A valine sits on a surface loop of this bacterial CBS domain-containing protein, with a methionine and a threonine just before it and an aspartate just after. That mix of greasy and polar groups is the center of the site for the nanobody followed here. All the structures and effects on binding described below come from prediction, and none from a laboratory experiment.

The target sequence: MKTVTKKEEKVRDRMSSSVISVTSDDTLKTAMDLLARKKIRELPVIEKSRLVGIVTDRDLREIAPSYPLFRDSQEIHQHLKRLKVANAMTVDPLVIDPEAPLVSAAEILLRYQIGSLPVVENQRVVGIVSVSDILKAYIEQNRRGQKKA

The starting nanobody: DVQLVESGGGLVHPGGSLRLSCAASGRTISTYTMGWFRQAPGKDREFVAAIIWSGSYTYYADSVQGRFTISRDNDKNSVYLQMNSLKPEDTAVYYCAATLRRKRLTYSDNYDYWGRGTQVTVSS

The two are predicted to dock like this:
């Protein structure tokens, strides 16, 4: 059996501590605009520094009527302005502790086919770790060479 | 299967209070998200409140926010709806519902088990 090297990273080593989020009372229009503007696929839903849910671009598409490219976009925008993040979000989302091994985050992201994972400590969101963060860690580890000693 | 039985409905004057109970049997509700819905005569059934299995998150329809409180007691396998400052427009049959789903909790189609309902009437 292979021994684990001492360079095994923790989630906190790679997570972003600058979290882009919404509240459950924000409109779906606000959430959609934020996802598009920031070019992200998921938003943690936070109330008083506590994680209450997660909303994704897929969730917004499932709530909004299927729309052809030439559909009246004003009607869709009005519908999304009437709905709140709470209407579309997944409650009690998967999370990870900042002290967890980074590989554990990678396994969760892969197993559940999700792009990012809120990092929670003491019931508060302290960061977000993404597939991009995992890939950056992998690339950096391989550029430094695998230490066989 | 989960069987749900609501109780606590009745006639009350505007401004009054009622507490609805929903007793579950057949299975524990400890892993279920529970919701309250209501249906007034001639209207569609509408969402009132939901509470996730852990009790850590609750959500309310705008029309009842600040007046109604949903709670759960997993030891008694029960869910409650405390209704304060009741208005005539709160008159409806109130239904308890249960689901294992974790999203779109305000949509009745996502609830798998339903009670038979209890009548709440708010009138002078």
């Amino acid at each position: 059996m292979k021994t684990v090297t001492k360079k095994e990273e923790k989630v906190r080593d790679r997570m972003s501590s600058s979290v882009i989020s919404v509240t459950s009372d924000d409109t779906l229009k606000t959430a959609m605009d934020l996802l598009a503007r920031k070019k992200i696929r998921e938003l943690p839903v936070i109330e008083k520094s506590r994680l209450v849910g997660i909303v994704t671009d897929r969730d917004l598409r499932e709530i909004a009527p299927s729309y052809p490219l030439f559909r009246d976009s004003q009607e869709i925008h009005q519908h999304l302005k009437r709905l709140k993040v709470a209407n579309a979000m997944t409650v009690d989302p998967l999370v990870i502790d900042p002290e967890a091994p980074l590989v554990s985050a990678a396994e969760i992201l892969l197993r559940y086919q999700i792009g990012s994972l809120p990092v929670v400590e003491n019931q508060r969101v302290v960061g977000i770790v993404s597939v991009s963060d995992i890939l950056k860690a992998y690339i950096e580890q391989n550029r430094r060479g695998q230490k066989k000693a | 299967d989960v069987q749900l039985v609501e109780s606590g409905g009745g006639l009350v004057h505007p401004g009054g209070s009622l507490r609805l109970s929903c007793a579950a049997s057949g299975r524990t509700i400890s892993t279920y998200t529970m919701g309250w819905f209501r249906q007034a005569p001639g209207k569609d059934r509408e969402f009132v409140a939901a509470i996730i299995w852990s009790g850590s998150y609750t959500y309310y329809a705008d029309s009842v926010q600040g007046r109604f409180t949903i709670s759960r007691d997993n030891d008694k396998n029960s869910v409650y709806l405390q209704m304060n400052s009741l208005k005539p427009e709160d008159t409806a049959v109130y239904y308890c519902a249960a689901t294992l789903r974790r999203k779109r909790l305000t949509y009745s189609d996502n609830y798998d088990y339903w009670g038979r309902g209890t009548q709440v009437t708010v009138s002078s």

Residues are numbered sequentially along each chain, without an antibody numbering scheme. At the start, the nanobody's CDR2 loop lies over the target's V52, A86, M89, V91 and D92. CDR3 pairs its backbone with V91 and reaches the helical residues D59, E62, I63 and N87. Each mutant is made from, and compared with, the best design so far, called the template.

## Glutamine at 54

What does S to Q at position 54, in CDR2, do? It is predicted to destabilize the complex. The serine has no lasting contact with the target, and with glutamine the model cannot place the nanobody reliably. The contacts do not explain why, and the serine stays.

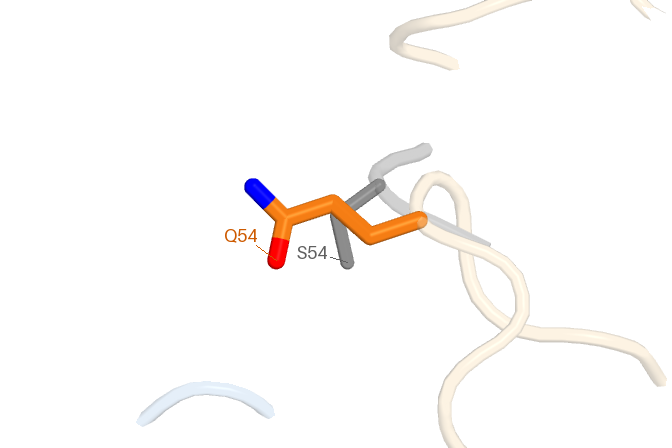
S to Q at position 54, with no target residue near enough to draw; close-ups show the old side chain in gray, the new in orange and target residues in blue. Only one of the repeated predictions is pictured each time, with dashes for its possible hydrogen bonds; some don't hold up in repeat predictions, and the text doesn't count them.

## Leucine at 57

How does Y to L at position 57, also in CDR2, fare? The calculation disfavors it. The tyrosine rests against the target's V52, M89 and V91, while the leucine mutant has no trustworthy docked structure. Leucine is hydrophobic too, but it may lack the breadth to cover this patch.

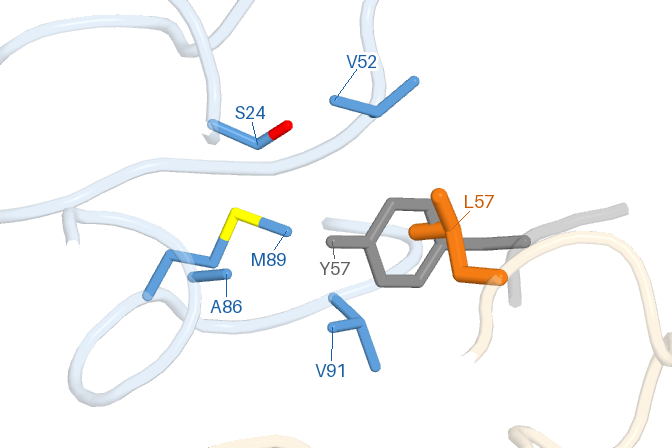
Y to L at position 57, with the target's S24, V52, A86, M89 and V91.

## Asparagine at 52

What about I to N at position 52 of CDR2? The predicted effect is positive, and this mutant becomes the template. Isoleucine leans on the target's V91, whereas asparagine lies against D92 and hydrogen bonds to it. An amide is a natural donor for a carboxylate, which may contribute to the gain. Elsewhere, the nanobody's Y59 gains a hydrogen bond to the target's D25, and its W53 stops resting on D92.

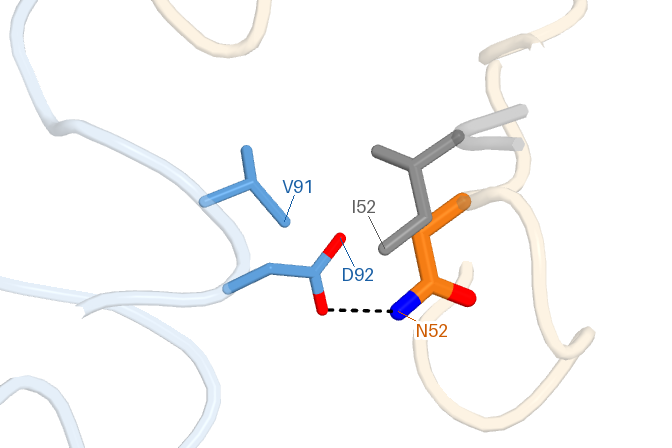
I to N at position 52, beside the target's V91 and D92.

## Tryptophan at 57

What happens with Y to W at position 57? The replacement is predicted to stabilize the complex and is carried forward. In the template, tyrosine covers the target's V52, M89 and V91 and also touches and hydrogen bonds to S24. Tryptophan keeps the hydrophobic partners and gives up S24. Together with the leucine result, this suggests that a broad aromatic face matters more here than that hydrogen bond.

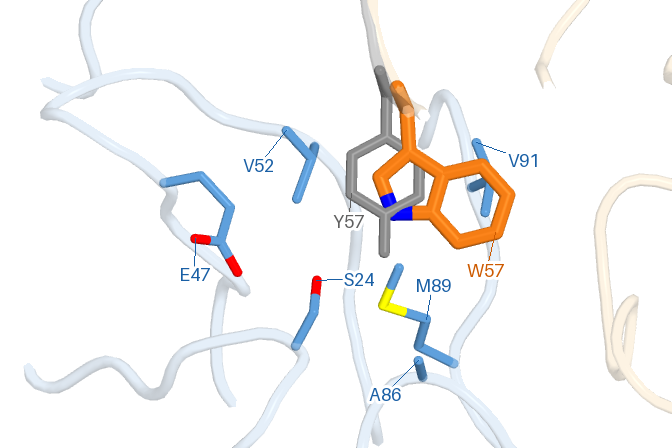
Y to W at position 57, with target residues including S24, V52, M89 and V91.

## Glycine at 56, threonine at 103

How do S to G at position 56 in CDR2 and K to T at position 103 in CDR3 do together? The mutant scores below the template and is dropped. The serine only grazes the target's D92, and glycine has no consistent contact. The lysine forms salt bridges with the target's D59 and E62 and lies along T90, while threonine just hydrogen bonds to T90. A shorter reach at 103 or a looser CDR2 backbone could be responsible, but the two cannot be separated.

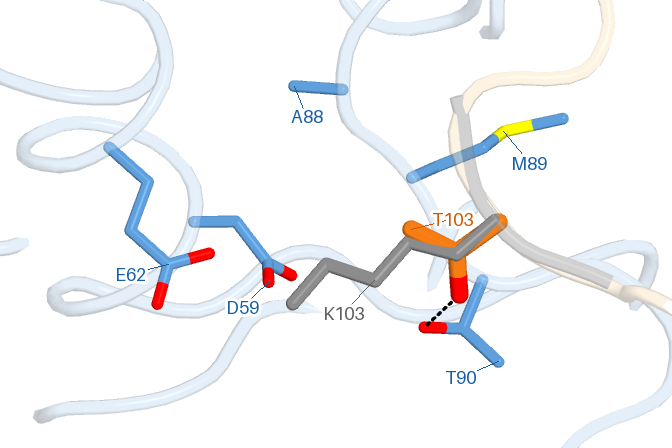
K to T at position 103, with target residues including D59, E62 and T90.

## Histidine at 107

What comes of Y to H at position 107, in CDR3? The predicted effect is negative, so tyrosine remains. Its ring sits against the target's I63 and N87, and the smaller, more polar histidine holds on to neither. The nanobody's R104 gains a backbone hydrogen bond with the target's M89, apparently too little to compensate.

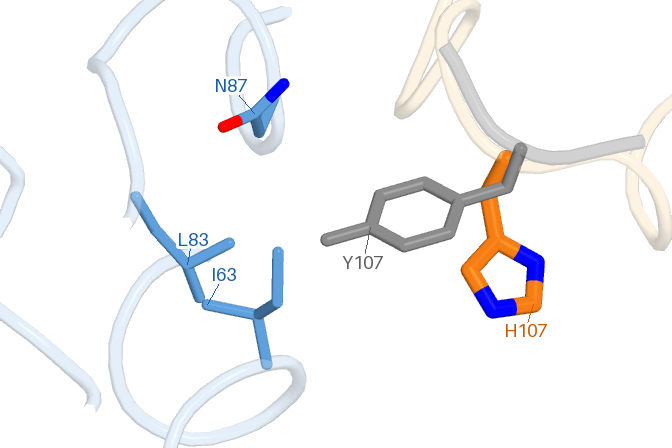
Y to H at position 107, near the target's I63, L83 and N87.

## Threonine at 104

And R to T at position 104, in the same loop? This is predicted to be severely damaging, and it is discarded. Arginine lies against the target's I63, and with threonine the model finds no convincing way to dock the nanobody. Arginine's long hydrocarbon stem can cover a hydrophobic neighbor, which a short, branched side chain may fail to do, though a change in loop shape is also possible.

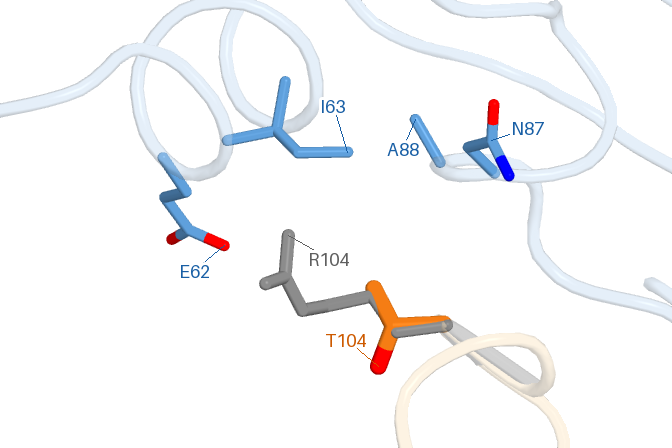
R to T at position 104, with the target's E62, I63, N87 and A88.

## Serine at 53

What is the effect of W to S at position 53, in CDR2? It is predicted to be tolerated, with no clear gain, so the template is unchanged. Tryptophan hydrogen bonds to the target's D92, which serine only brushes. Neither the large ring nor its hydrogen bond seems to add much.

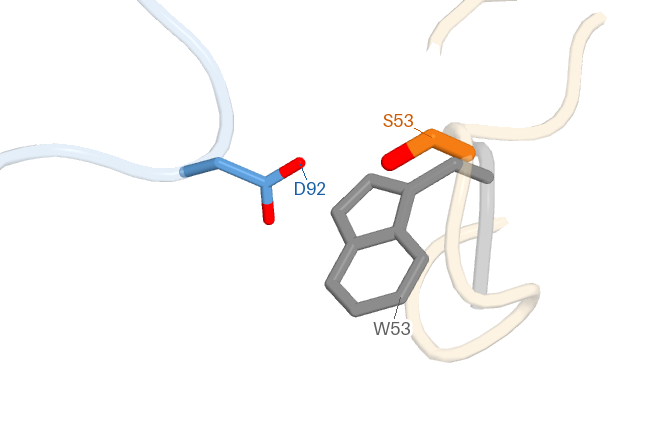
W to S at position 53, beside the target's D92.

## Serine at 52, tyrosine at 57

What if N to S at position 52 is combined with W to Y at position 57? The calculation strongly disfavors the pair, and neither is kept. Serine retains the hydrogen bond to the target's D92, and tyrosine regains S24 while still covering V52, M89 and V91. The nanobody's S54 and S56 also bond to D92, although its W53 loses that bond and its Y59 slips off S24.

Extra hydrogen bonds clearly do not guarantee a better prediction. Tyrosine has already scored below tryptophan, so it probably accounts for part of the drop, but the contacts do not explain its size.

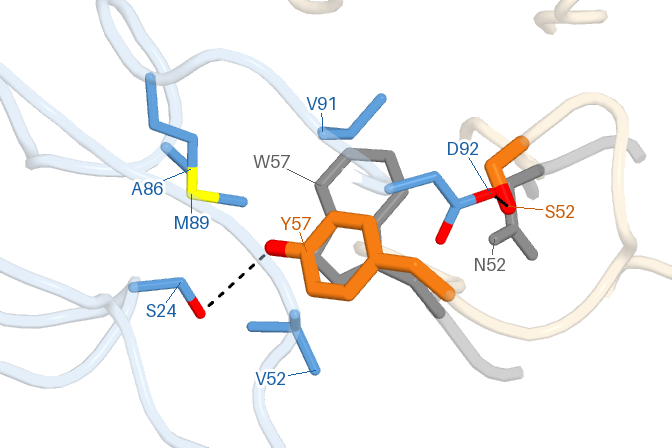
W to Y at position 57 and N to S at position 52, with target residues including S24, V52, M89, V91 and D92.

## Serine at 53, leucine at 106

How does W to S at position 53 fare alongside T to L at position 106, in CDR3? The combination is predicted to be advantageous and becomes the template. Serine again just skims the target's D92. At 106, threonine's hydrogen bond to the target's N87 gives way to leucine nestling against A86 and N87. Since the serine alone made little difference, the leucine probably supplies the gain, perhaps by covering the small hydrophobic surface of A86.

Other contacts shift too. The nanobody's W57 hydrogen bonds to S24, its Y59 settles against D25, and its Y107 leaves I63 and hydrogen bonds to N87. The salt bridge from framework residue D62 to the target's K84 disappears.

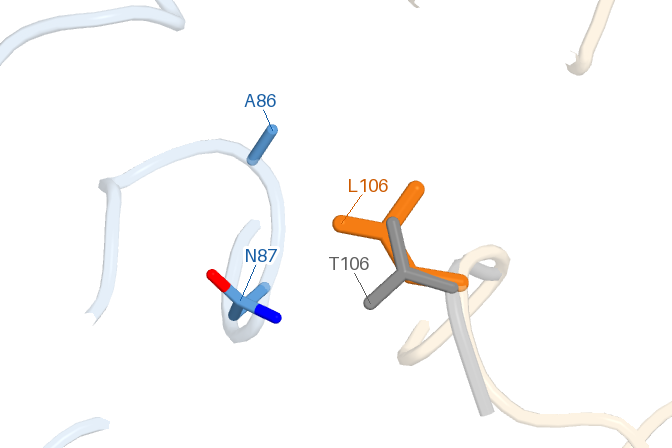
T to L at position 106, with the target's A86 and N87.

## Asparagine at 33, serine at 110

What follows from T to N at position 33 in CDR1 with N to S at position 110 in CDR3? The mutant scores above the template, and both replacements are carried forward. Threonine has no persistent target contact, asparagine only lightly touches V91, and position 110 makes no lasting contact in either form. The nanobody's R102 now lies against the target's T90, while its N52 loses contact with V91. These small shifts do not explain the gain, and neither replacement can be credited alone.

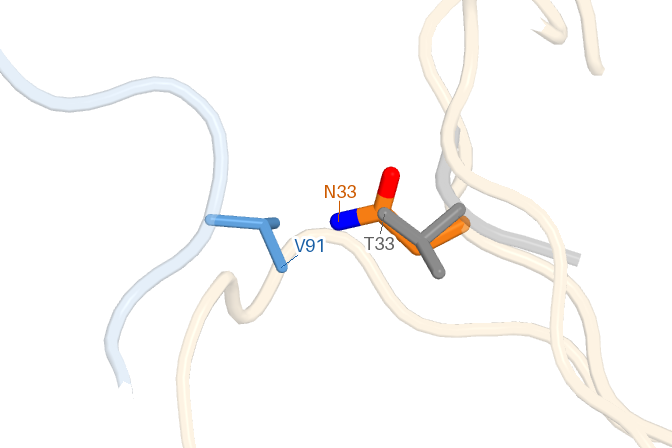
T to N at position 33, near the target's V91.

## Valine at 52

Does N to V at position 52 change anything? The predicted effect is about neutral, and asparagine stays. The new valine trades the hydrogen bond to the target's D92 for hydrophobic contact with V91, and the nanobody's W57 gains contact with S24 and A86. The D92 bond is therefore probably replaceable in this template. Why valine matches asparagine when the similar isoleucine did worse is unclear, though the surrounding residues have changed since.

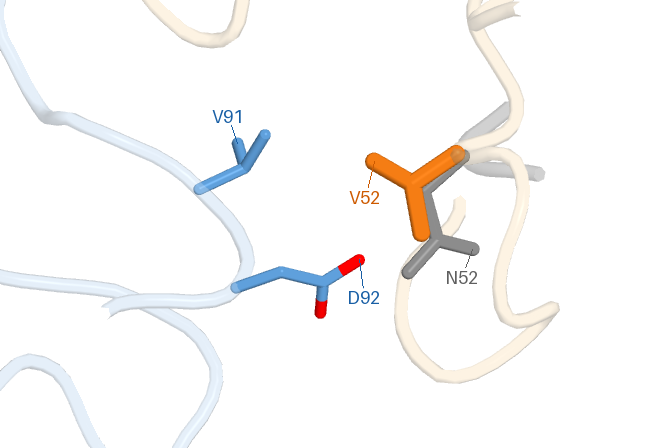
N to V at position 52, beside the target's V91 and D92.

## Lysine at 56, methionine at 57

What do S to K at position 56 and W to M at position 57 do? They are predicted to destabilize the complex greatly and are set aside. In the template, serine grazes the target's D92, and tryptophan covers V52, M89 and V91 while hydrogen bonding to S24. The mutant yields no dependable arrangement of the two proteins. Losing the aromatic ring is a plausible cause, as with leucine, but the lysine may share the blame.

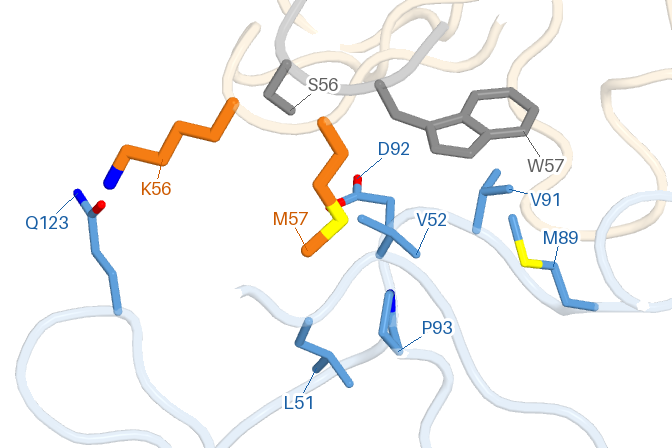
W to M at position 57 and S to K at position 56, with target residues including V52, M89, V91 and D92.

## Tyrosine at 103

What about K to Y at position 103? It scores about level with the template, which keeps its lysine. The salt bridges to the target's D59 and E62 vanish, and the tyrosine lies against T90 instead. Exposed salt bridges compete with water and often contribute less than they appear to. Their loss alone is thus a doubtful explanation for the earlier result with threonine here.

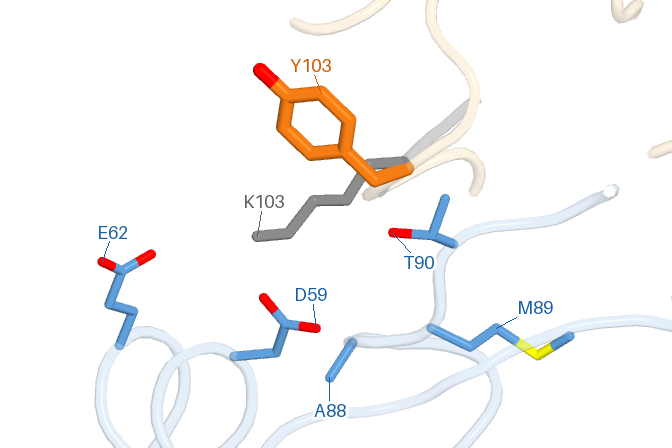
K to Y at position 103, with target residues including D59, E62 and T90.

## Methionine at 53

How does S to M at position 53 turn out? The calculation shows no real preference, and serine is retained. Both side chains make only glancing contact with the target's D92. With tryptophan, serine and methionine all behaving similarly, this position looks permissive.

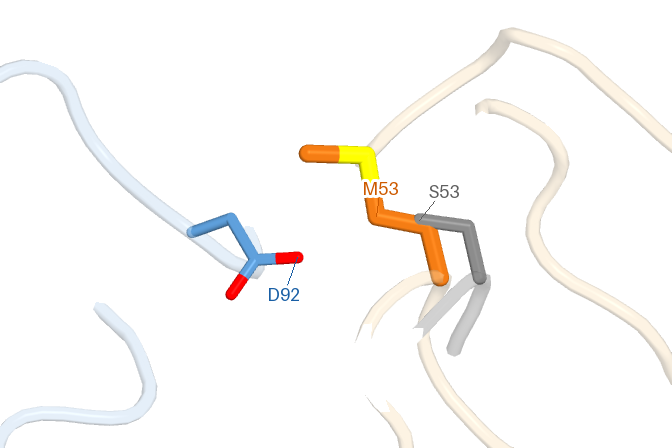
S to M at position 53, beside the target's D92.

## Lysine at 102, glutamate at 106

What happens in CDR3 with R to K at position 102 and L to E at position 106? The predicted effect is strongly negative, and the template stands. Lysine preserves most of arginine's contacts with the target's T90, V91 and D92, including the backbone pairing, but loses an additional hydrogen bond to the V91 backbone. Glutamate hydrogen bonds to N87 and abandons A86.

The nanobody's Y59 also loses its contact with S24 and its bond to D25, and its K103 shifts its packing from D59 to T90. A negative charge may suit this acidic site poorly, and lysine has fewer donors than arginine, so either replacement could be at fault.

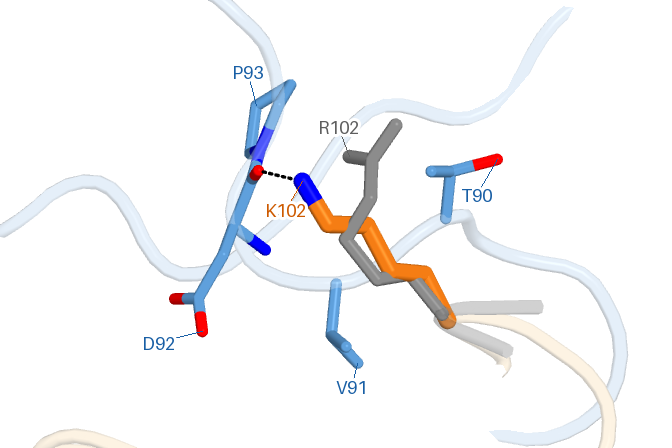
R to K at position 102, with the target's T90, V91, D92 and P93.

## Phenylalanine at 106, glutamine at 107

What is the result of L to F at position 106 with Y to Q at position 107? The mutant scores far below the template and is not adopted. Phenylalanine keeps leucine's contact with the target's N87 but loses A86. Glutamine forms no stable contact, where tyrosine rested on N87 and hydrogen bonded to it. The nanobody's K103 also stops packing against D59. The loss at 107 echoes the histidine mutant, although the bulkier ring at 106 may contribute.

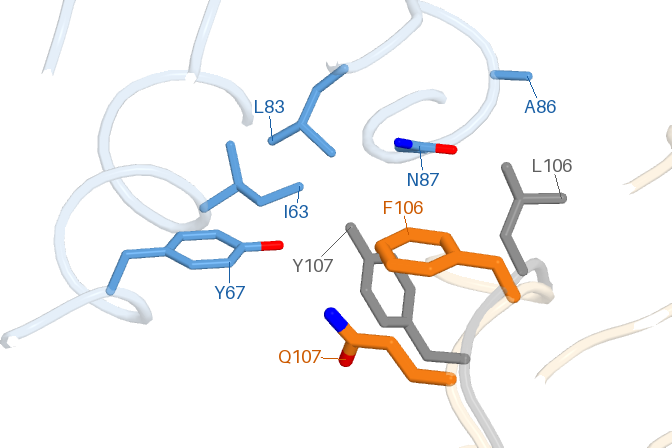
L to F at position 106 and Y to Q at position 107, with target residues including I63, A86 and N87.

## What the target wants

The best design overall carries N33, N52, S53, W57, L106 and S110. It scores far above the starting nanobody, and its interface is predicted with confidence.

The final sequence: DVQLVESGGGLVHPGGSLRLSCAASGRTISTYNMGWFRQAPGKDREFVAAINSSGSWTYYADSVQGRFTISRDNDKNSVYLQMNSLKPEDTAVYYCAATLRRKRLLYSDSYDYWGRGTQVTVSS

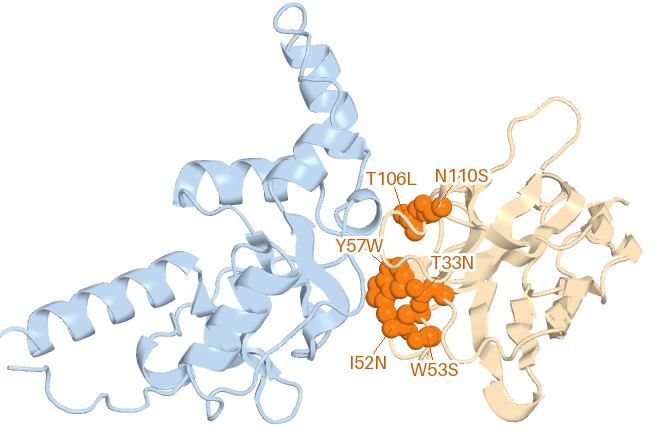
The final complex, with the target in pale blue, the nanobody in pale orange and side chains that differ from the start as orange spheres.

The predictions favor a broad aromatic side chain at nanobody position 57, preferably tryptophan, over the target's V52, M89 and V91. Nearby, asparagine at 52 can bond to D92 or valine can lean on V91, while Y59 meets the target's S24, D25 and A86. Position 53 appears open to varied side chains.

In CDR3, the modelled interface relies on R102 bonding to the backbone of the target's V91 and D92, with L105 against V91. The calculations favor leucine at 106 against A86 and N87, and tyrosine at 107 against N87. Position 103 accepts either a lysine reaching D59 and E62 or a tyrosine resting on T90.

They argue against nonaromatic residues at 57, threonine at 104, smaller polar residues at 107 and glutamine at 54. Glutamate and phenylalanine at 106 are also suspect, although each was tried only alongside another replacement. Overall, the predictions favor well-fitted cover for the target's hydrophobic surfaces, with polar contacts that can often be exchanged.